# Fitting a minibinder to SecB

SecB, from Gammaproteobacteria, is a chaperone that keeps proteins unfolded for export. The site considered here combines a helical face with the edge of a strand and neighbouring loops.

Target sequence: MADEAPAANGQAVDPNAPQFAPQAVYVKDVSYEAPGGPRIAPDAANPTINLNLNTSVTDLGGDLKEVVLTVRVEAQAAEKTAWLIELQQAGAFGIRNVPAADAQRLLGIFCPTYLLPYARQVVSDLLSKGGFPPFLLPPVNFEALFNQAAERAQQQQQQPQAPATPVN

Starting binder, 64 residues: MSEEERARERRERLRAEFEEKLEEVDPEYVPQLREMFELYMKYGMPEEEIEQQYDIYIEEFKKR

Computed backbone of the complex, before any changes:
């Protein structure tokens, strides 16, 4: 009893046409700490930079997903923090009728790559206002990070794990 | 020339231009940029916006 969809020569509407588009970019949270302020001294010339990145995705309802690129970057000199920045750089992305495998790669690779330049500018602006030399977030291989996360999730699916605290 | 043929030629031109520009990119990031380009072509914006977007990413991931 299955029927073919009616052919329409008026460029039949494709209500299933896949669509992907950035909708908005915004900062959800930011903190900047520089306990000693900037110092003009050679002993602060070569700080150690510790950079941590994390990507998360939340369903906003409808066809919208929120992707948050969380950045933590710390500069240490003489084993003390010169400055610390924590940033949640977010975007809302419209995704409609995209196959699940492609949607996961868009959200896990494309979206954080799209967001990184915005995060880079926030970090640079904060350091400039703090009187520090510029530091620019480097390019990031989000494909490698995505593949690592997928491997970790597969291993957890094979091993029982009780979370100690909820992740929100 | 049909609209389908014009669209195919534009996409072929964009692909050729993108591949040429990838020569300036740090090889570590080339697979990522190819995937982003192909997904964007498949699901994303009009072709002229794609051209502007990949110019931004080529500069982002350019060799030092």
């Amino acid at each position: 009893m299955a029927d073919e969809a009616p052919a329409a020569n008026g460029q039949a509407v494709d209500p299933n046409a896949p669509q992907f588009a950035p909708q908005a970019v915004y900062v959800k949270d930011v903190s900047y700490e520089a306990p000693g302020g900037p110092r003009i001294a050679p002993d602060a010339a070569n700080p150690t930079i510790n950079l941590n990145l994390n990507t998360s995705v939340t369903d906003l309802g409808g066809d919208l997903k929120e992707v948050v690129l969380t950045v933590r970057v710390e500069a240490q000199a003489a084993e003390k923090t010169a400055w610390l920045i924590e940033l949640q750089q977010a975007g809302a992305f419209g995704i409609r009728n995209v196959p699940a495998a492609d949607a996961q790669r868009l959200l896990g690779i494309f979206c954080p790559t799209y967001l990184l330049p915005y995060a880079r500018q926030v970090v640079s602006d904060l350091l400039s206002k703090g009187g520090f030399p510029p530091f620019l977030l480097p390019p990031v291989n989000f494909e490698a990070l995505f593949n690592q996360a997928a491997e970790r999730a597969q291993q957890q699916q094979q091993q029982p794990q009780a979370p100690a605290t909820p992740v929100n | 020339m049909s609209e389908e043929e014009r669209a195919r030629e534009r996409r072929e031109r964009l692909r050729a231009e993108f591949e040429e520009k990838l020569e300036e990119v740090d090889p570590e990031y080339v697979p990522q940029l190819r995937e982003m380009f192909e997904l964007y072509m498949k699901y994303g914006m009009p072709e002229e916006e794609i051209e502007q977007q990949y110019d931004i990413y080529i500069e982002e991931f350019k060799k030092r």

Nothing here is measured in a lab: the structures are computed, and every effect is judged from a prediction of the interface. Each step makes one or more swaps in the incumbent, the best design so far, and is compared with it. Swaps carry forward only when their variant becomes the incumbent.

## Along the binder's second helix

The first step changes binder Lys42, which forms a salt bridge with SecB Asp102, to Tyr. What verdict would you give it? Very unfavourable; predicted binding falls sharply. The model cannot place the variant reliably. Tyrosine lacks a positive charge, so the lost ion pair is a likely cause.

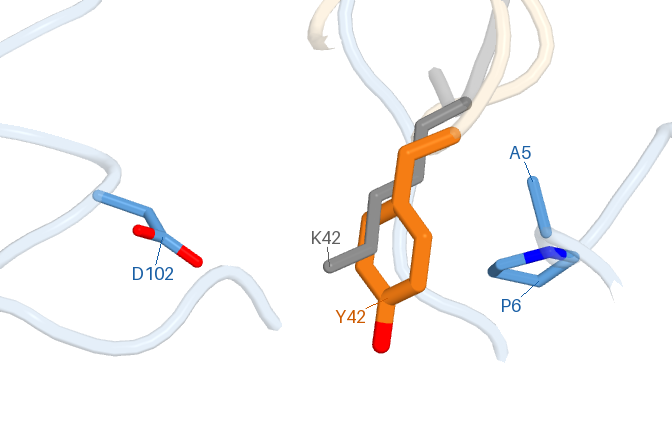
Lys42 to Tyr near SecB Asp102, with the old side chain gray, the new one orange and target residues blue. These views use one predicted model apiece and draw its polar contacts as dashes; the description keeps to bonds found in a majority of the models.

Binder Glu28 only grazes SecB Asn141. Is Glu28 to Ile an improvement over the incumbent? No, it is a predicted step backward. The binding arrangement becomes uncertain, which so faint a contact does not explain.

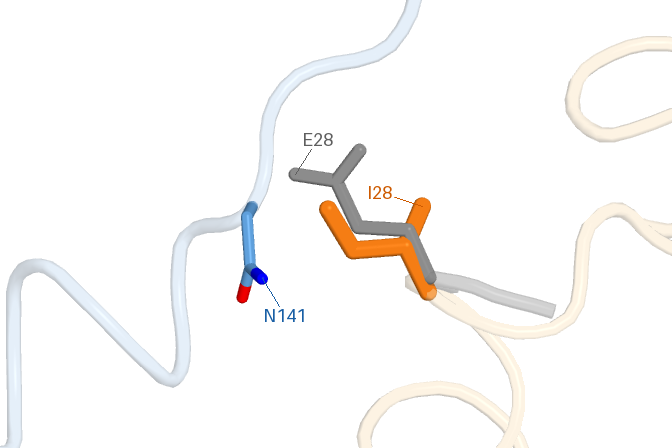
Glu28 to Ile beside SecB Asn141.

Binder Met36 rests against SecB Phe110 and Thr113. Is binding enhanced by Met36 to Gly? Yes, greatly, in the prediction, and this variant becomes the incumbent. Gly36 hardly reaches Phe110, but binder Glu35 and Leu39 now pack against that ring. Binder Gln32 trades its hydrogen bond to SecB Thr113 for one to Asn141, while binder Tyr29 loses some packing. Removing the side chain probably lets the helix settle closer around Phe110.

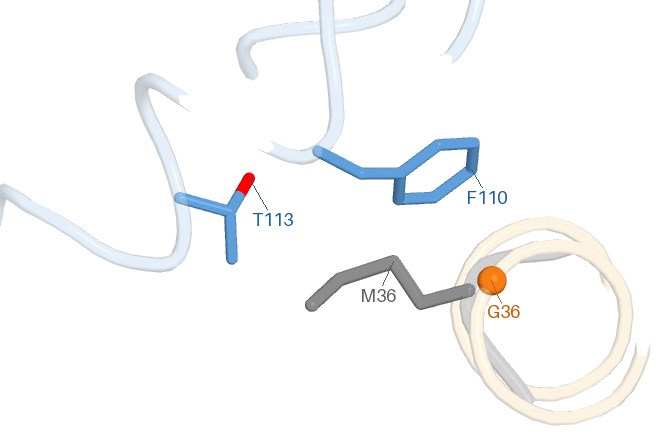
Met36 to Gly facing SecB Phe110 and Thr113.

## The flanks of the site

On the third helix, binder Ile56 lies against SecB Pro117. Is Ile56 to Ala worth pursuing? No, it is predicted to bind worse. Alanine makes no lasting contact, apparently being too short to cover the proline's nonpolar ring.

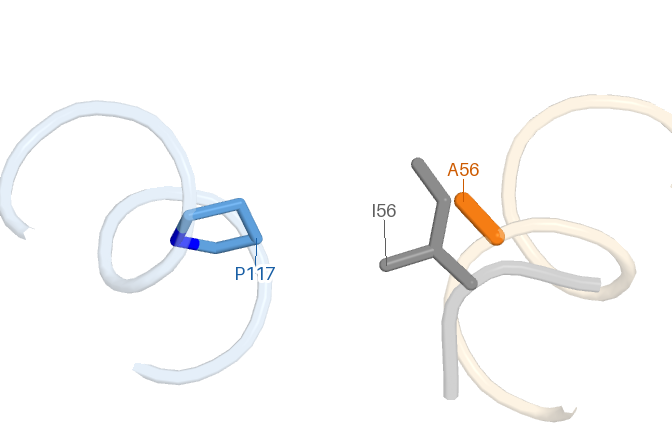
Ile56 to Ala beside SecB Pro117.

Binder Tyr43, on the second helix, nestles among SecB Pro18, Gln19, Phe20, Val98, Pro99, Asp102 and Leu106. It also hydrogen-bonds to Asp102 and, backbone to backbone, to Phe20. Would Tyr43 to Ser be a stronger or weaker candidate? Weaker, the model suggests. Serine makes backbone bonds to Gln19 and Phe20 but loses the packing and the Asp102 bond, so backbone pairing alone seems unable to replace the ring.

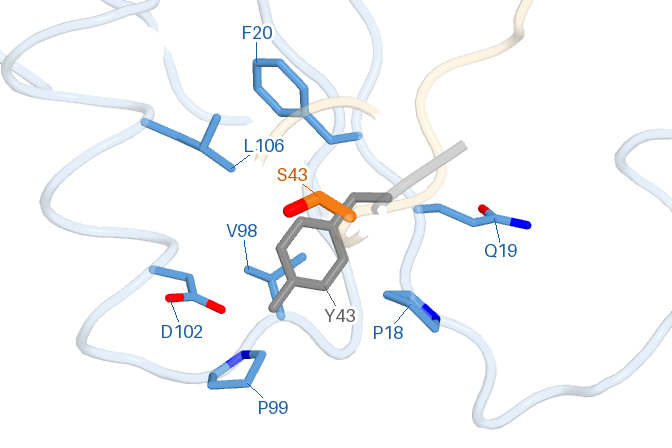
Tyr43 to Ser among SecB Pro18, Phe20, Val98, Pro99 and Asp102.

## Opposite SecB Arg105

Binder Glu35 forms a salt bridge with SecB Arg105, packs on it and Phe110, and sits near the like-charged Glu143. How would you judge Glu35 to Asp? Very unfavourable; computed binding drops steeply. Aspartate keeps the salt bridge but loses the packing, and binder Gln32 changes partners. Charge alone is apparently insufficient without glutamate's extra carbon.

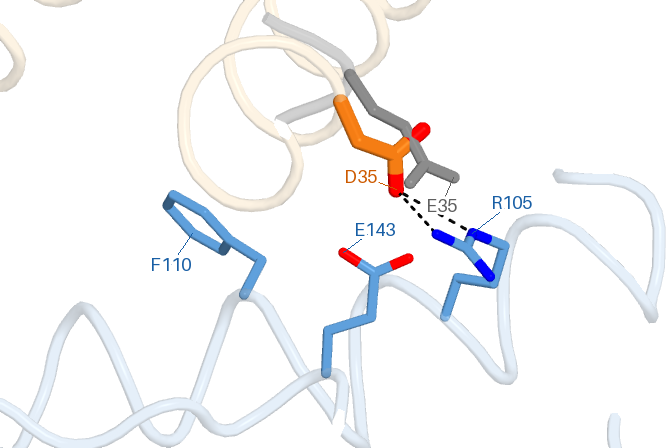
Glu35 to Asp near SecB Arg105, Phe110 and Glu143.

Does Glu35 to Gln, at that same salt bridge, improve on the incumbent? No, it is a large predicted setback, with no dependable model of the complex. Glutamine has the length without the charge, so these two steps suggest that the position needs both.

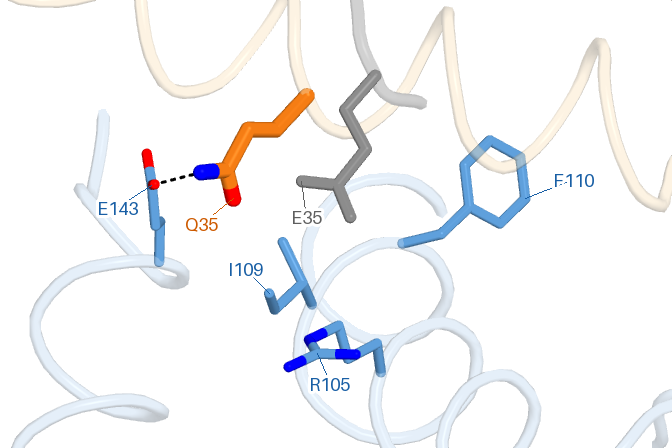
Glu35 to Gln near SecB Arg105, Phe110 and Glu143.

The next step pairs Glu35 to Thr with Tyr43 to Val, altering the binder's partners for SecB Arg105 and the Phe20 pocket. Is binding enhanced? No, it is predicted to be much diminished, and the binder finds no clear placement. Both a charge and a ring are gone, and their shares of the loss cannot be separated.

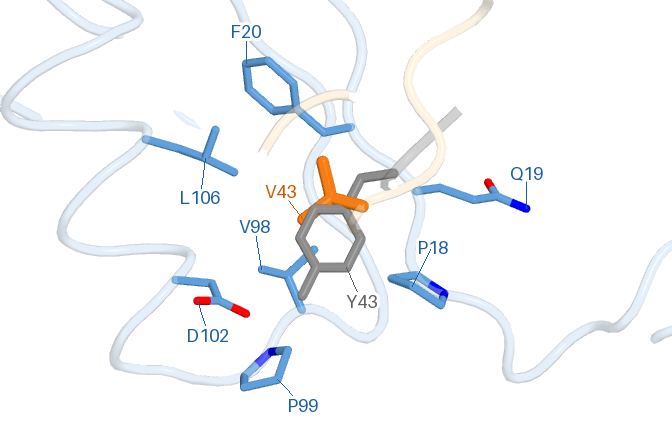
Tyr43 to Val among SecB Pro18, Phe20, Val98 and Asp102.

Binder Gln32 hydrogen-bonds to SecB Asn141 and Glu143. Is Gln32 to Asn, together with Glu35 to Phe opposite Arg105, worth pursuing? No, expected binding is far worse, and the model is unsure where the binder sits. Losing Glu35 again could suffice, although the shorter amide may contribute.

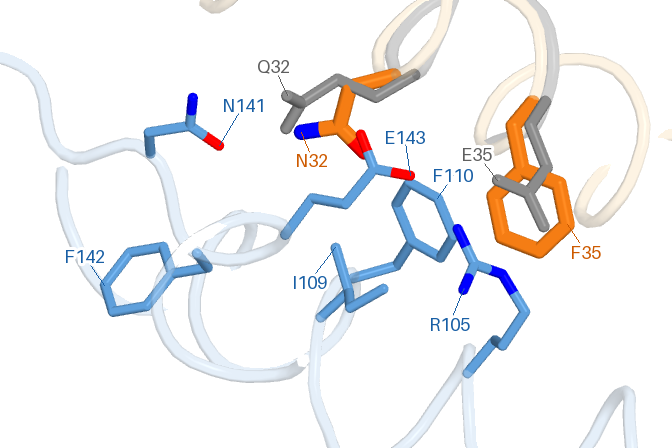
Gln32 to Asn and Glu35 to Phe, laid onto the earlier design's pose, near SecB Arg105, Phe110, Asn141 and Glu143.

## The aromatic patch and its surroundings

Binder Met45, in a loop, touches SecB Phe20 and Pro22, while binder Glu49, on the third helix, touches Pro22 and hydrogen-bonds to Tyr114. Would Met45 to Val with Glu49 to Ile be stronger or weaker? Much weaker, by prediction. Valine contacts Phe20 and Phe110, and isoleucine contacts Phe110 and Tyr114, but both leave Pro22, and binder Gln32 loses its Asn141 bond. The pair may shift the binder into a poorer fit.

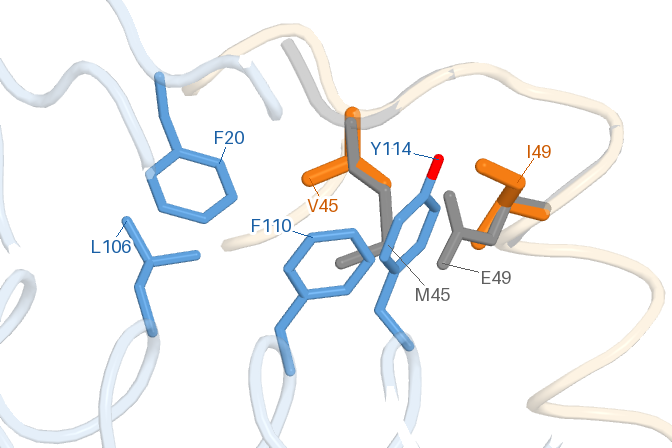
Met45 to Val and Glu49 to Ile near SecB Phe20, Phe110 and Tyr114, with the old binder laid onto the new pose.

Binder Tyr40, on the second helix, packs against SecB Phe20, Leu106 and Phe110 and hydrogen-bonds to the Phe110 backbone. What is your verdict on Tyr40 to Phe? Favourable; predicted binding rises, giving a new incumbent. The packing survives without the hydrogen bond. Burying a hydroxyl in this oily patch probably costs more than the bond repays.

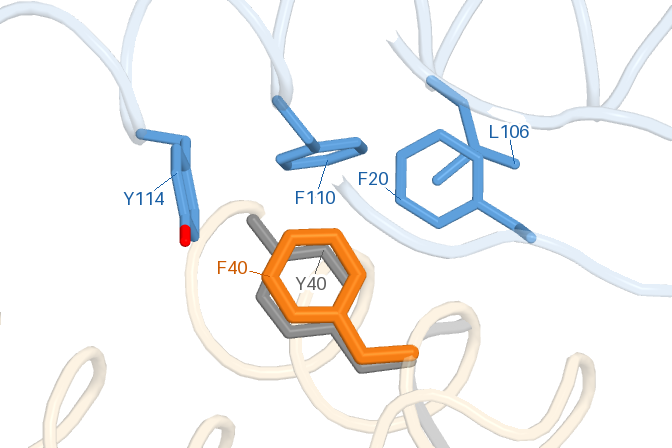
Tyr40 to Phe against SecB Phe20, Leu106, Phe110 and Tyr114.

## Around SecB Thr113 and Pro117

On the third helix, binder Gln53 touches SecB Tyr114, and binder Glu60 forms a salt bridge with Arg120 and touches Pro139. Is Gln53 to Ala with Glu60 to Leu an improvement? Yes, a predicted improvement, and both swaps join the incumbent. Alanine still meets Tyr114, while leucine packs on Leu116, Pro117 and Arg120. Nonpolar coverage may outweigh the salt bridge, but neither swap can be credited alone.

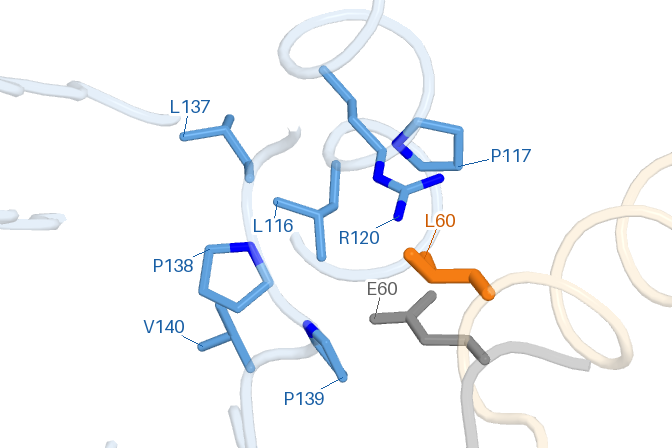
Glu60 to Leu near SecB Leu116, Pro117, Arg120 and Pro139.

Nearby, binder Tyr57 packs on SecB Thr113 and Tyr114 and hydrogen-bonds to the Tyr114 backbone. Does Tyr57 to Leu enhance binding? Yes, in the model, so it becomes the incumbent. Leucine sits against Thr113 and Pro117, and binder Gln32 now bonds to SecB Thr113 and the backbones of Val140 and Phe142 instead of Asn141. The smaller side chain plausibly lets the helices seat better.

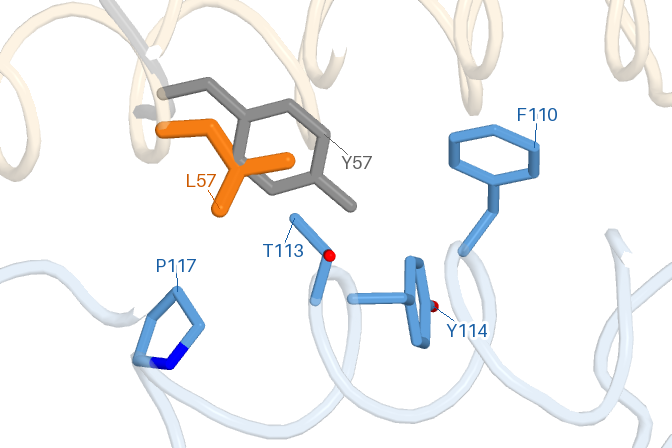
Tyr57 to Leu beside SecB Thr113, Tyr114 and Pro117.

Is Gln32 to Met, at the centre of those hydrogen bonds, worth pursuing? Not for binding, which is predicted to stay about the same, so glutamine remains. Methionine packs on SecB Ile109, Phe110, Asn141, Phe142 and Glu143, apparently making up for the lost bonds.

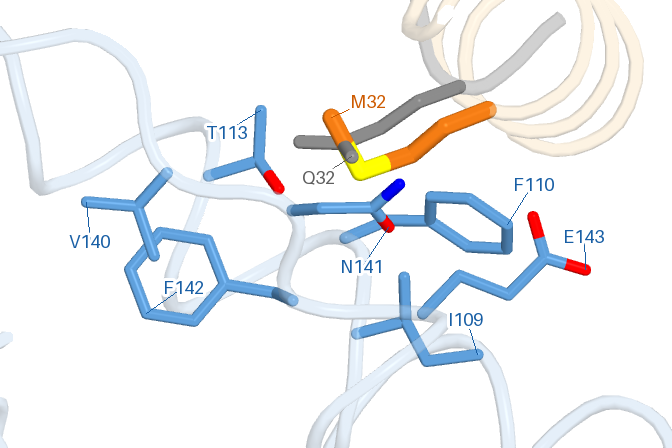
Gln32 to Met among SecB Ile109, Phe110, Asn141, Phe142 and Glu143.

Binder Met45 now pairs its backbone with SecB Phe20 and touches Pro22. Would Met45 to Asp, combined with Gln32 to Arg in the hydrogen-bonding position, be stronger or weaker? Far weaker, the prediction indicates, and no trustworthy arrangement emerges. Both swaps bring charge into closely fitted spots, and either could be responsible.

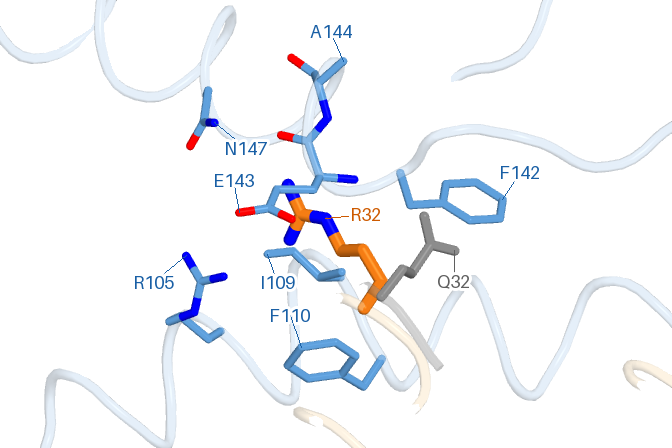
Gln32 to Arg, laid onto the earlier design's pose, near SecB Arg105, Ile109, Phe110 and Glu143.

## The first and third helices

Binder Arg11, on the first helix, has no regular contact with SecB. How would you rate Arg11 to Ala? Neutral; predicted binding is flat, and the incumbent stands. Alanine makes no contact either, as fits a position away from the interface.

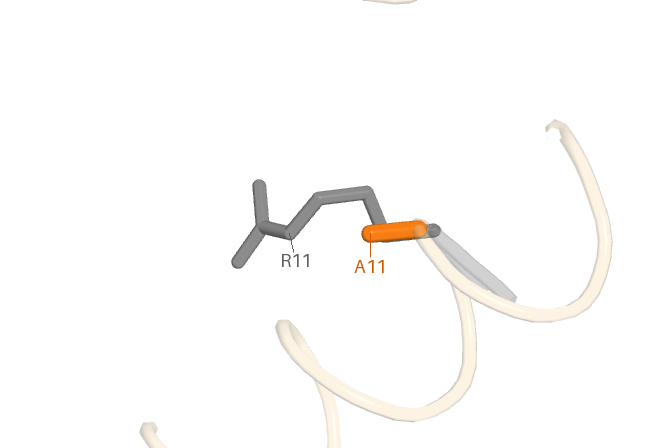
Arg11 to Ala, with no target residue close enough to draw.

Binder Leu57 rests on SecB Thr113 and Pro117. Does Leu57 to Phe improve on the incumbent? No, it is a long step backward in the model. The ring adds contact with Tyr114, yet binder Gln32 loses its bond to SecB Val140, and binder Phe40 and Leu60 lose some packing. An aromatic ring seems too bulky here, with the earlier tyrosine perhaps partly compensated by its hydrogen bond.

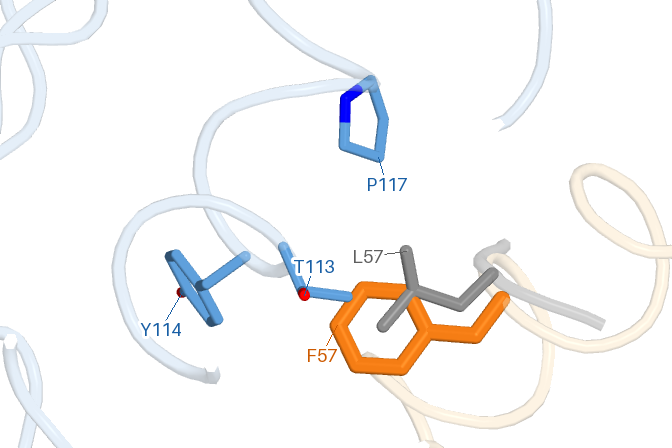
Leu57 to Phe beside SecB Thr113, Tyr114 and Pro117.

Binder Phe18, on the first helix, also stays clear of SecB. Is binding enhanced by Phe18 to Val? No, it is essentially unaltered in the prediction, and the swap is dropped. Valine likewise stays clear, and the small contact shifts elsewhere seem to matter little.

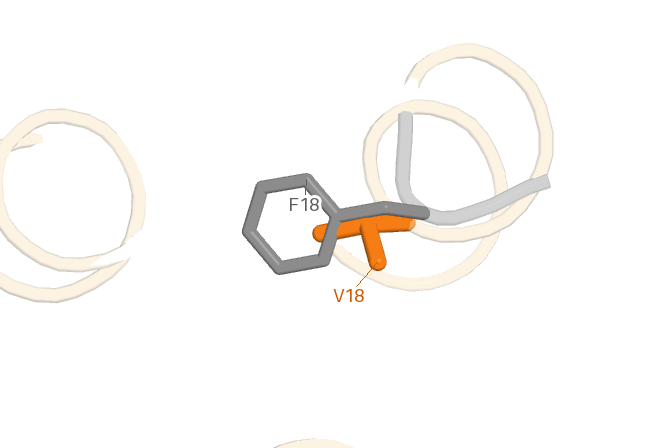
Phe18 to Val, with no target residue close enough to draw.

On the third helix, binder Glu48 has no stable target contact, whereas binder Phe61 packs on SecB Thr113, Leu116 and Pro139. Is Glu48 to Asp with Phe61 to Tyr worth pursuing? Not for binding; the prediction is about level, and the incumbent stays. Aspartate remains out of contact. Tyrosine keeps Leu116 and Pro139 and gives up Thr113 for packing and a backbone hydrogen bond at Val140, perhaps an even trade.

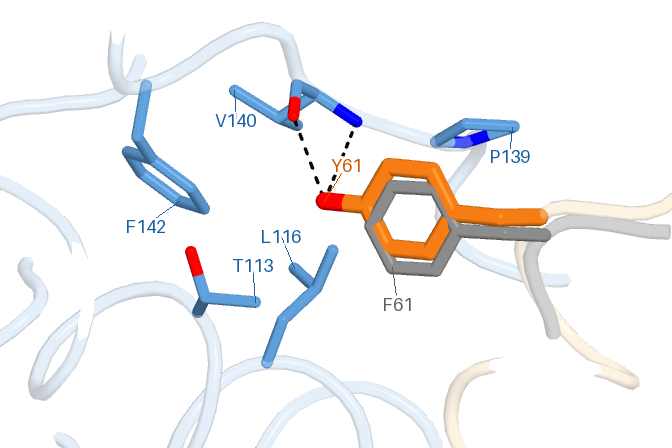
Phe61 to Tyr near SecB Thr113, Leu116, Pro139 and Val140.

## The interface as a whole

The best design carries Met36 to Gly, Tyr40 to Phe, Gln53 to Ala, Tyr57 to Leu and Glu60 to Leu. It is predicted to bind far better than the starting design, with a confidently modelled interface.

Final sequence: MSEEERARERRERLRAEFEEKLEEVDPEYVPQLREGFELFMKYGMPEEEIEQAYDILIELFKKR

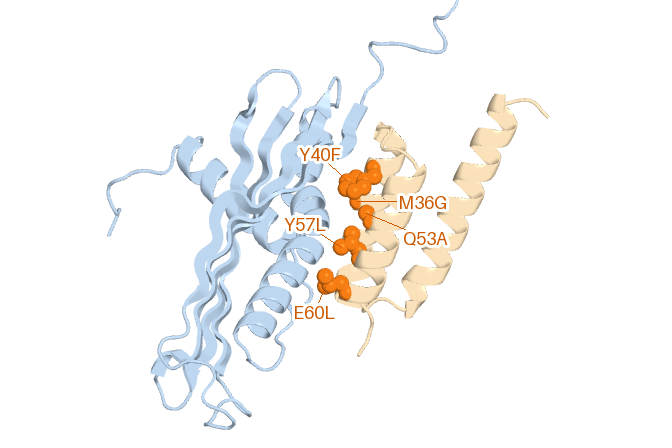
The final complex, with SecB pale blue, the binder pale orange and side chains that differ from the start as orange spheres.

The predictions favor a nonpolar centre with charged partners alongside. On the binder's second helix, that means Glu35 opposite SecB Arg105, Lys42 opposite Asp102, and Tyr43 filling the pocket by Phe20. Around SecB Phe110, they favor glycine at binder position 36, flanked by Leu39 and Phe40. Position 32 accepts glutamine or methionine.

On the third helix, they favor binder Ile56 and Leu57 over SecB Pro117, with Ala53 and Leu60 supported only as a pair, and an aromatic ring at position 61 beside SecB Pro139.

They argue against shortening or neutralising binder Glu35, replacing Lys42 with tyrosine or Glu28 with isoleucine, shrinking Tyr43 or Ile56, and crowding positions 36 and 57.